The starting design was a 73-residue minibinder that laid two helices against the strands and loops of its target, a PEPxxWA-CTERM sorting domain-containing protein from Sphingomonas. Nothing was tested at the bench, so every structure and every effect on binding described here is a computed prediction.

Target sequence: MTTRHMLMAFTAPIALIAAPADAAIFAFNLTGATNAAFTIDSALLAPPAYADADTFIVDGIAGVFDGSAGTAESITFNVASFDGGLTIQLGSAFLNFFGSQLFTGSTTAPTFLTGSFALLEDGDLDLPATLTIGEVVSPVPEPASWAMMMAGFGIVGYAMRRRRAVVRFAAA

Starting design: QKKKKKKKKKVTKEDLFREFRRIQRVYFIYQTTMKRLEQSKNFELLEEVQKEMVEKMEELLEKFLEAYEEYKQ

Co-folded model of the target and the binder:
């Protein structure tokens, strides 16, 4: 039995390791009668906590809401035919915004659009609001994706030096 | 600072349908949220959301009826 056979067997599984979807952080900045700033990790969209034909929902979104740090219980995003925009749930309070659809793809596999969006907050006179959505580019390596690449490089480098002998654990 | 005079635009049938659809969306989101809260057994927040829904729906329907009366004039 040669250790070279075990080394070759492991290079194929490394190539098949499913990384988590590239984690992207989207920054949302809402200004108008309501001011809000929050981020959503794109991992929360694979899949969303809830989805149907018209909406998807993400839960537990930390942010600053009208100057106060807090957590939105949920944020709902709506397809264009369901009057678009979003709904922010702060406890039992619901802030409704109507406008364009803020994502592409399906409600079960959505991808946020970036840019500046004019919305109307639900009120007596449909109060104008502006929402900006931007992808945050981390100045440091992304934790999950970076860790997965580091693990991959480590496994390959280690396998080239030593791991060819250790892979026989299934003999127990 | 002087208030801007708003030009009173006649309420159309399309305006009424759009407002009705917005009310339906608000109701749908309340119902979906209450269902999810019930399933997670968050009964305290569920009761608070129910109360808020009733108050909000009454407000929105009252606004709709005002718009309907303007449409009829």
């Amino acid at each position: 039995m040669t250790t070279r056979h075990m080394l070759m067997a492991f290079t194929a599984p490394i190539a098949l390791i499913a990384a988590p979807a590239d984690a992207a952080i989207f920054a949302f900045n809402l200004t108008g009668a309501t001011n809000a700033a929050f981020t959503i990790d794109s991992a929360l969209l694979a899949p969303p906590a809830y989805a149907d034909a018209d909406t998807f929902i993400v839960d537990g979104i930390a942010g600053v809401f009208d100057g106060s740090a807090g957590t939105a219980e949920s944020i709902t995003f709506n397809v264009a035919s369901f009057d678009g925009g979003l709904t922010i749930q702060l406890g039992s309070a619901f802030l409704n915004f109507f406008g364009s659809q803020l994502f592409t793809g399906s409600t079960t596999a959505p991808t946020f659009l970036t840019g500046s969006f004019a919305l109307l907050e639900d009120g007596d006179l449909d109060l104008p609001a502006t929402l900006t959505i931007g992808e945050v580019v981390s100045p440091v390596p992304e934790p999950a994706s970076w860790a997965m690449m580091m693990a991959g490089f480590g496994i390959v480098g280690y396998a080239m030096r030593r791991r060819r002998a250790v892979v026989r654990f299934a003999a127990a | 600072q002087k208030k801007k005079k708003k030009k009173k635009k006649k309420v159309t049938k399309e305006d009424l349908f759009r407002e009705f659809r917005r009310i339906q969306r608000v109701y749908f989101i309340y119902q979906t949220t209450m269902k999810r809260l019930e399933q997670s057994k968050n009964f305290e927040l569920l009761e608070e959301v129910q109360k808020e829904m009733v108050e909000k729906m009454e407000e929105l329907l009252e606004k709709f009826l005002e718009a309907y009366e303007e449409y009829k004039q």

Helix 1 supplied most of the interface. Its Arg25 lay against the target's Asn78, Phe82 and Phe98 and hydrogen-bonded to the target backbone at Phe82, Asp83, Gly84 and Phe97. Nearby, the binder's Arg22 met target Phe98, and its Phe28 met target Asp52 and Phe82. Further along, binder residues Ile29, Tyr30 and Thr33 gathered around the target's Phe94, while Thr32 and Arg36 rested on the target's Tyr50.

Helix 2 covered the target's Gly91, Ser92 and Phe94 with Leu45, Val49 and Glu52, and its Lys56 formed a salt bridge with target Asp122. Each round mutated the working design, meaning the best one so far, and was judged against it.

## Round 1: Y30K and E52N

Together, Y30K and E52N gave a predicted loss. The binder's Lys30 still lay against target Phe94, as the tyrosine had, and Asn52 exchanged the glutamate's packing against target Ser92 for a hydrogen bond to its backbone. Polar contacts also appeared elsewhere, including a salt bridge from binder Arg22 to target Asp122. These may not have made up for losing an aromatic ring beside Phe94, but the mutations were not separated.

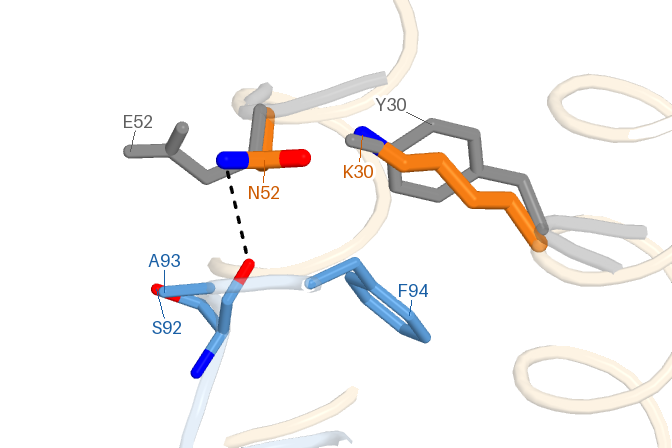
Y30K and E52N near target Ser92, Ala93 and Phe94, with old side chains in gray, new ones in orange and target residues in blue. In every panel, a dashed line is a polar contact in that particular model; the description keeps to bonds found in a majority of the models.

## Round 2: R22K and R36K

R22K with R36K was predicted to be severely damaging, and the binder could no longer be placed reliably. Arg22 had rested on the target's Phe98, while Arg36 had lain against target Tyr50 and Ile57 and formed a salt bridge with Asp59. Lysine keeps the charge but lacks arginine's flat guanidinium group, a difference that could have mattered at either site.

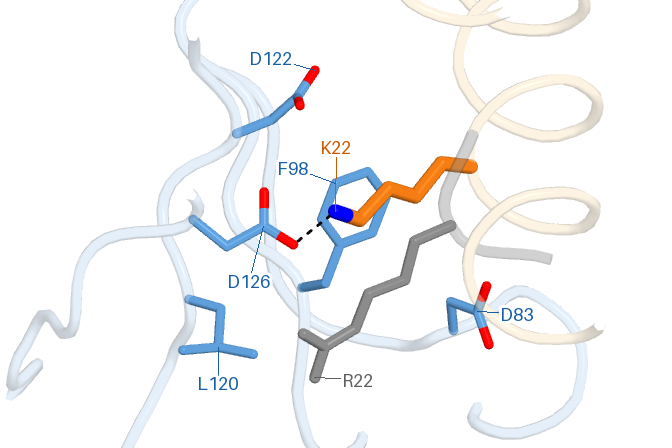
R22K with the target's Asp83, Phe98, Leu120, Asp122 and Asp126.

## Round 3: E52Y

The single mutation E52Y was computed to be unfavorable. In place of the glutamate's contact with target Ser92, the tyrosine spread across Ser92, Ala93 and Phe94 and hydrogen-bonded to the Phe94 backbone. The broader footprint brought no benefit, and the contacts did not explain why.

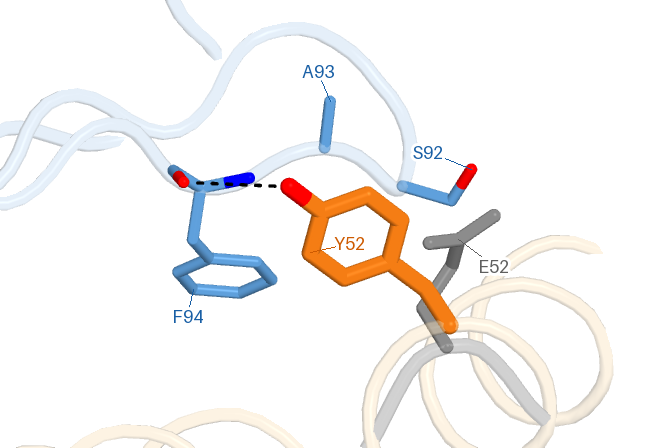
E52Y beside target Ser92, Ala93 and Phe94.

## Round 4: I29L

I29L produced a large predicted loss. Leucine touched the same target residues as isoleucine: Thr76, Thr87 and Phe94. Because these side chains are isomers that branch at different carbons, the likely issue was shape, with the beta-branched isoleucine fitting this patch of strands more closely.

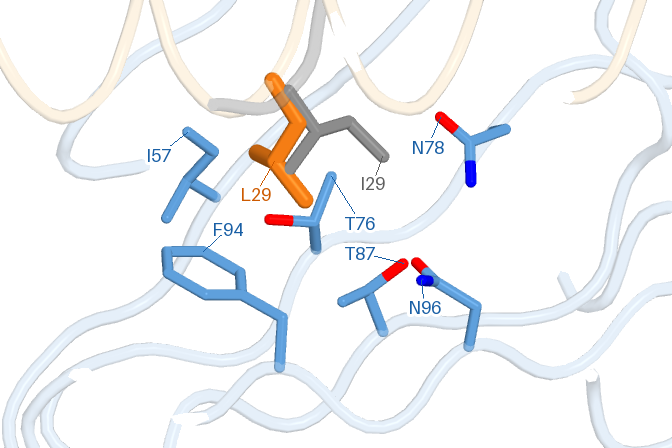
I29L among the target's Thr76, Asn78, Thr87, Phe94 and Asn96.

## Round 5: R36K and L60M

The pair R36K and L60M was expected to reduce affinity sharply. The binder's Lys36 kept the salt bridge with target Asp59 but lost the arginine's packing against Tyr50 and Ile57. On helix 2, Met60 grazed target Asp122, where leucine had made no lasting contact. Binder Phe28 also reached target Tyr50 and Thr55, and binder Arg22 paired with target Asp83. R36K had now featured in two large predicted losses, suggesting that charge alone was insufficient there, though it was never tried by itself.

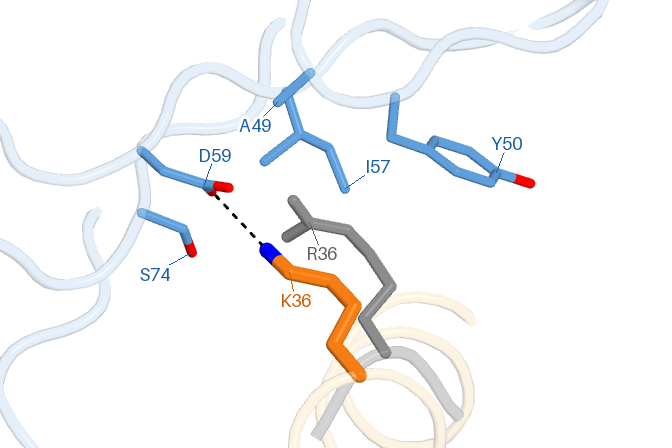
R36K near target Tyr50, Ile57 and Asp59.

## Round 6: R25K and F28Y

Combining R25K with F28Y was computed to be highly unfavorable and left the binding mode uncertain. The binder's Arg25 had hydrogen-bonded to the target backbone at Phe82, Asp83, Gly84 and Phe97, a network that lysine's lone amino group would struggle to reproduce. Tyrosine added a hydroxyl to the ring that had met target Asp52 and Phe82. The lost arginine seemed the likelier cause, although either mutation could have contributed.

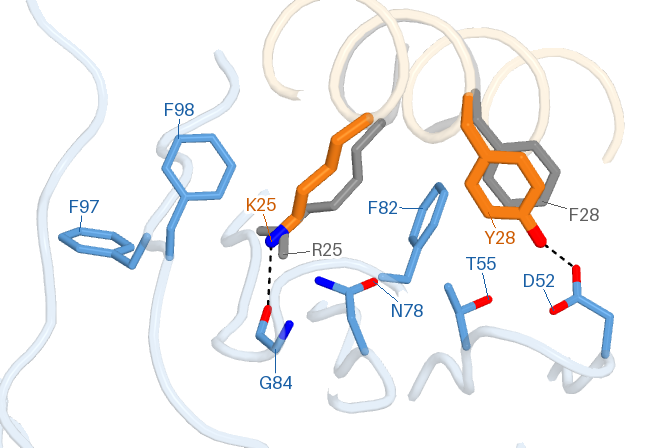
R25K and F28Y with the target's Asp52, Asn78, Phe82, Gly84, Phe97 and Phe98.

## Round 7: T33Y and E48H

A large predicted loss followed T33Y and E48H, with no dependable placement of the binder. The small Thr33 had sat against the target's Phe94, whereas Glu48 had only brushed target Ser92. A tyrosine may have been too bulky for position 33, but its effect could not be separated from the histidine's.

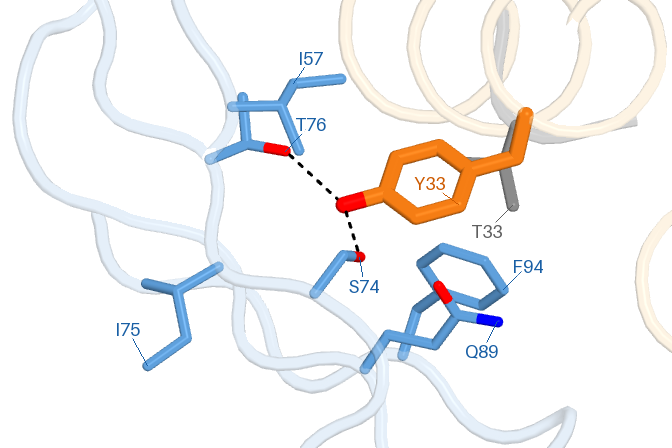
T33Y near target Ile57, Thr76, Gln89 and Phe94.

## Round 8: I29L and R36E

I29L together with R36E was predicted to be very damaging, and no trustworthy complex emerged. Leucine at binder position 29 had already been costly alone. Glutamate at 36 additionally put a negative charge where arginine had paired with the target's Asp59, plausibly turning attraction into repulsion.

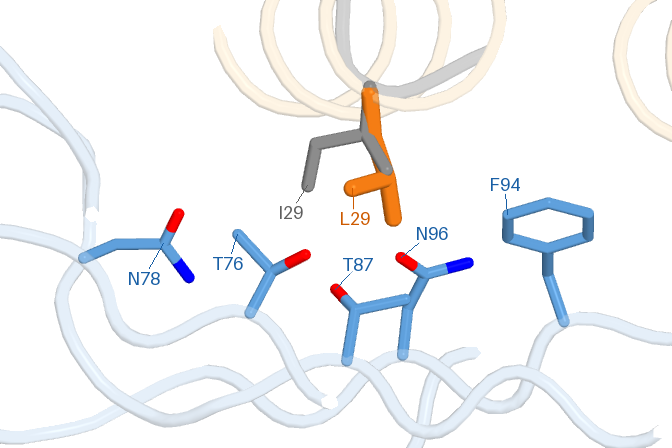
I29L, with the variant overlaid on the earlier design's pose, near target Thr76, Thr87 and Phe94.

## Round 9: I29L and L60A

Pairing I29L with L60A was expected to reduce affinity greatly, and the binder's position was again unresolved. Leu60 had had no persistent partner on the target, so alanine removed no established contact. The disturbed fit of residue 29 against target Thr76, Thr87 and Phe94 could have accounted for the result, though an effect of L60A was not excluded.

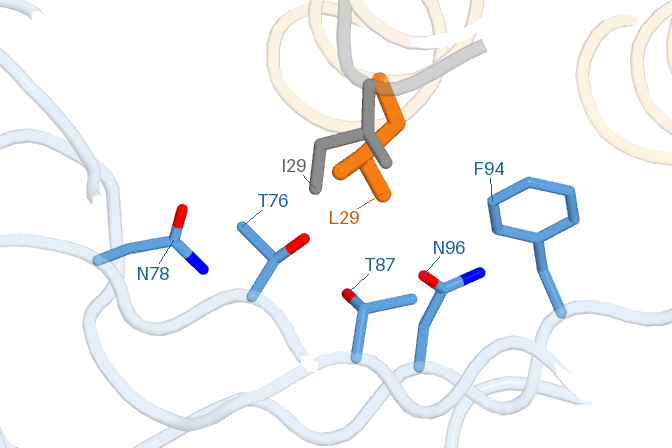
I29L with the target's Thr76, Asn78, Thr87, Phe94 and Asn96.

## Round 10: R25P

R25P was computed to be strongly unfavorable, yielding no credible binding geometry. Proline could supply neither the arginine's hydrogen bonds to the target backbone nor its reach across target Asn78, Phe82 and Phe98. It also lacks the amide hydrogen needed within a helix, so it may have distorted helix 1 as well. The starting design was still the working design.

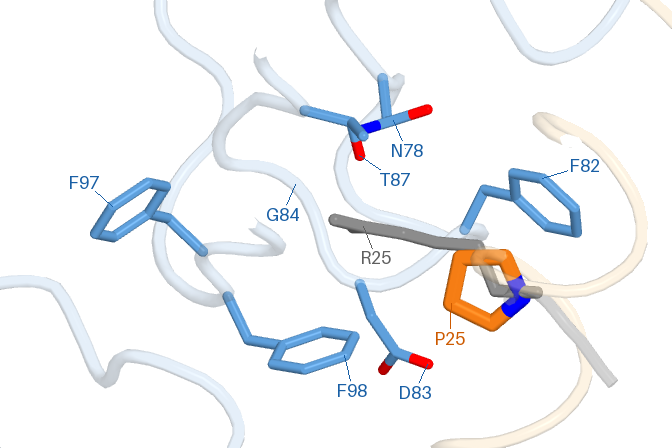
R25P, with the variant superimposed on the earlier design's pose, near target Asn78, Phe82, Asp83, Gly84, Phe97 and Phe98.

## Round 11: V26I and T32V

V26I with T32V gave a predicted gain, and both entered the working design. The binder's Val26 had scarcely reached target Asn96 and Phe98, whereas isoleucine, one carbon larger, settled against both. Val32 kept the threonine's contact with target Tyr50 while replacing a hydroxyl with a methyl group. Binder Lys63 also gained a hydrogen bond to the backbone of target Gly123. Better nonpolar packing was a plausible explanation, though neither mutation could be credited alone.

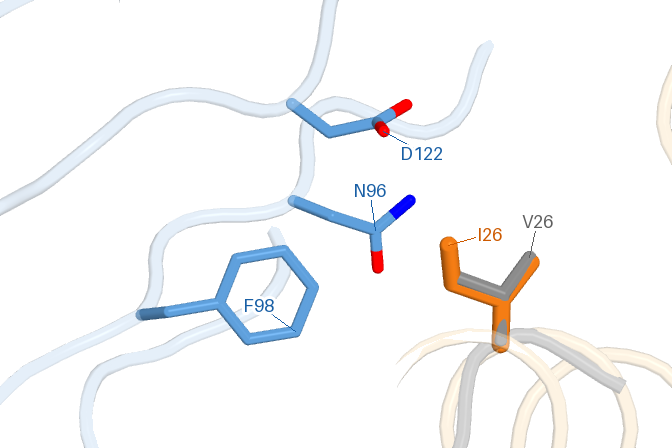
V26I beside the target's Asn96, Phe98 and Asp122.

## Round 12: R22K and L60K

R22K and L60K were jointly expected to enhance affinity, and both were carried forward. In the working design, Arg22 had touched target Phe98 and formed a salt bridge with Asp126. Lys22 kept these contacts and added packing and a salt bridge with target Asp122. Lys60 also paired with Asp122, which leucine had only skimmed. Meanwhile, binder Lys56 lost its bridge to that aspartate, and Lys63 lost its bond to target Gly123.

The new arrangement of positive charges appeared to suit this acidic loop. It also pointed to R36K as the likelier problem in round 2, although the background had since changed.

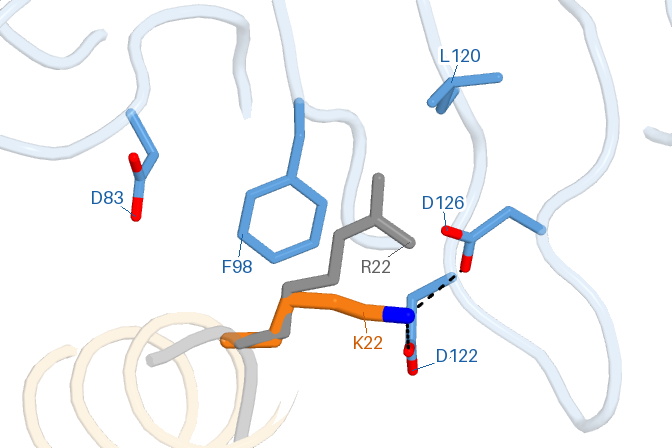
R22K near target Phe98, Leu120, Asp122 and Asp126.

## Round 13: Y27F and V32A

Y27F combined with V32A was predicted to be highly damaging. Neither aromatic residue at binder position 27 held a lasting contact with the target. Ala32 hardly reached target Tyr50, against which valine had packed, and binder Ile26 lost its contact with target Phe98. Thinner coverage of these rings was the more evident explanation, though Y27F may have contributed.

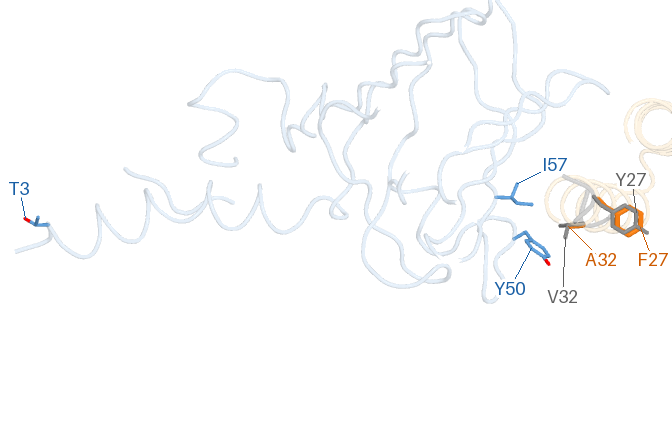
Y27F and V32A with the target's Thr3, Tyr50 and Ile57.

## Round 14: R18F

On its own, R18F was predicted to be advantageous, and it joined the working design. The binder's Arg18 had made only glancing contact with target Asp126, while phenylalanine lay against target Phe98. An aromatic partner for that ring was apparently worth more than a positive charge loosely placed near the acidic loop.

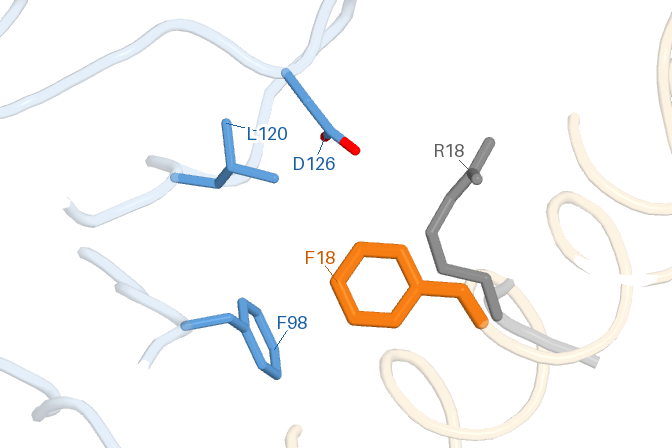
R18F near target Phe98, Leu120 and Asp126.

## Round 15: Y30K

Y30K alone was computed to be unfavorable. Lysine maintained the tyrosine's contact with the target's Phe94, but the binder shifted and its Ile26 came away from target Phe98. Binder Arg25 and Lys63 gained hydrogen bonds to target Asn96 and Gly123, respectively, and binder Glu19 moved away from the like-charged target Asp122. As in round 1, polar gains did not compensate, suggesting that the tyrosine ring helped seat the helix.

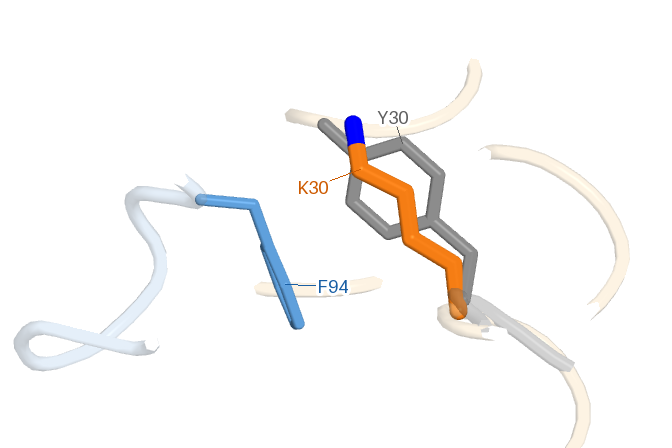
Y30K beside the target's Phe94.

## Round 16: E48A

E48A was predicted to be tolerated, with essentially no change, and was not adopted. Glutamate and alanine at this helix 2 position both made only marginal contact with target Ser92, so the side chain probably contributed little to the interface.

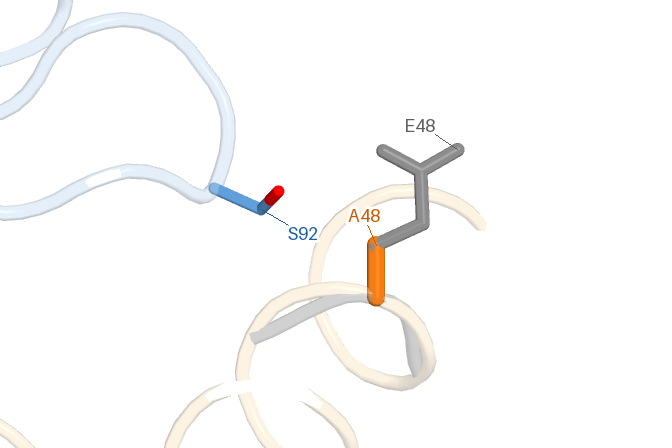
E48A next to target Ser92.

## Round 17: F17D and E52Y

The combination of F17D and E52Y was computed to be about neutral, and the working design stayed as it was. Binder position 17 had no stable target contact before or after. Tyr52 replaced a faint contact with target Ser92 by packing along Ser92, Ala93 and Phe94, with a hydrogen bond to the Phe94 backbone. As in round 3, these additions gave no net benefit. The milder outcome could have reflected F17D or the altered background.

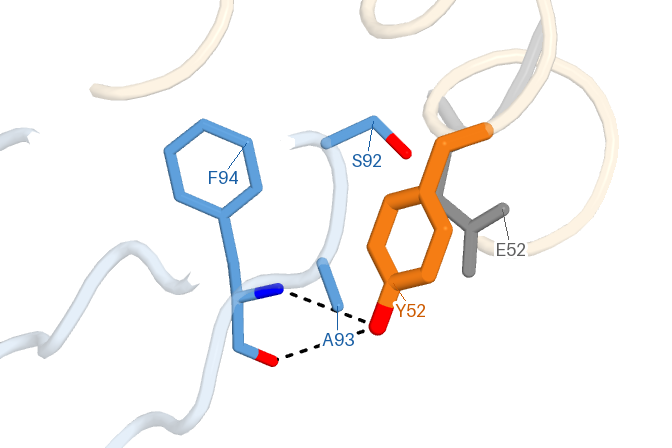
E52Y with the target's Ser92, Ala93 and Phe94.

## Round 18: I26F

I26F was expected to reduce affinity and was not kept. Phenylalanine retained the isoleucine's contact with target Asn96 but lost Phe98. Binder Arg25 also lost its packing against target Phe82, and Ile29 against target Thr87. Binder Phe28 did reach target Thr55, and Glu19 drew away from target Asp122. The larger ring probably unsettled its neighbors at a site where valine had fallen short and isoleucine had fitted.

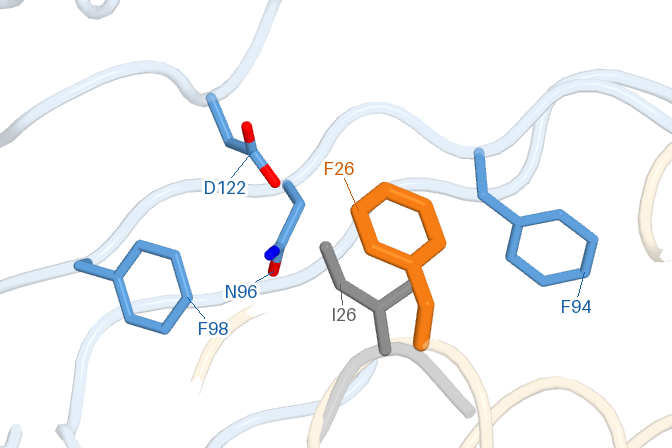
I26F near target Phe94, Asn96, Phe98 and Asp122.

## The final design

The best design overall came from round 14 and carried R18F, R22K, V26I, T32V and L60K. It showed a large predicted gain over the start, with a confidently modelled interface.

Final design: QKKKKKKKKKVTKEDLFFEFRKIQRIYFIYQVTMKRLEQSKNFELLEEVQKEMVEKMEEKLEKFLEAYEEYKQ

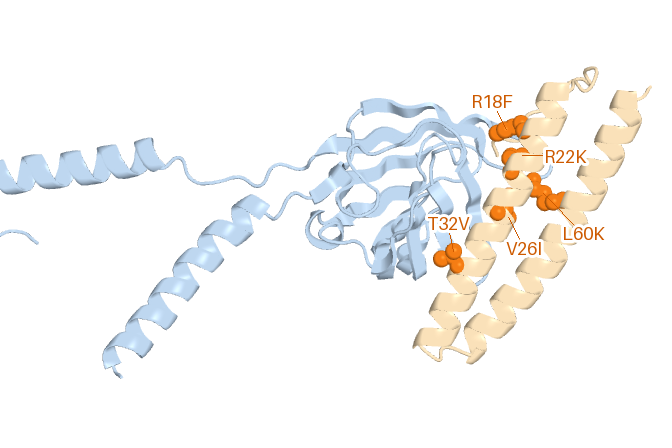
The whole final complex, with the target in pale blue, the binder in pale orange and the side chains that differ from the start as orange spheres.

## What this target wants

The predictions favored an interface carried by helix 1, with arginine at binder position 25 to bond with the target backbone and isoleucine at 29 to fit against target Thr76, Thr87 and Phe94. Arginine also appeared preferable at 36, where it combined packing against target Tyr50 and Ile57 with a salt bridge to Asp59, though that position was only ever changed alongside another.

The target's aromatic rings seemed best served by well-sized nonpolar or aromatic partners: binder Phe18 and Ile26 for Phe98, Tyr30 for Phe94, and Val32 for Tyr50. Its acidic loop at Asp122 and Asp126 was matched by the binder's Lys22 and Lys60, introduced as a pair. Binder Glu19 remained near those same aspartates, a possible repulsion that no mutation at that position tested.

The predictions argued against proline at binder position 25, leucine at 29, lysine at 30 and phenylalanine at 26. With less certainty, since these came in pairs, they also disfavored lysine at 25, alanine at 32, tyrosine at 33, and lysine or glutamate at 36. Neither extra contacts at 52 nor a smaller side chain at 48 offered a predicted gain.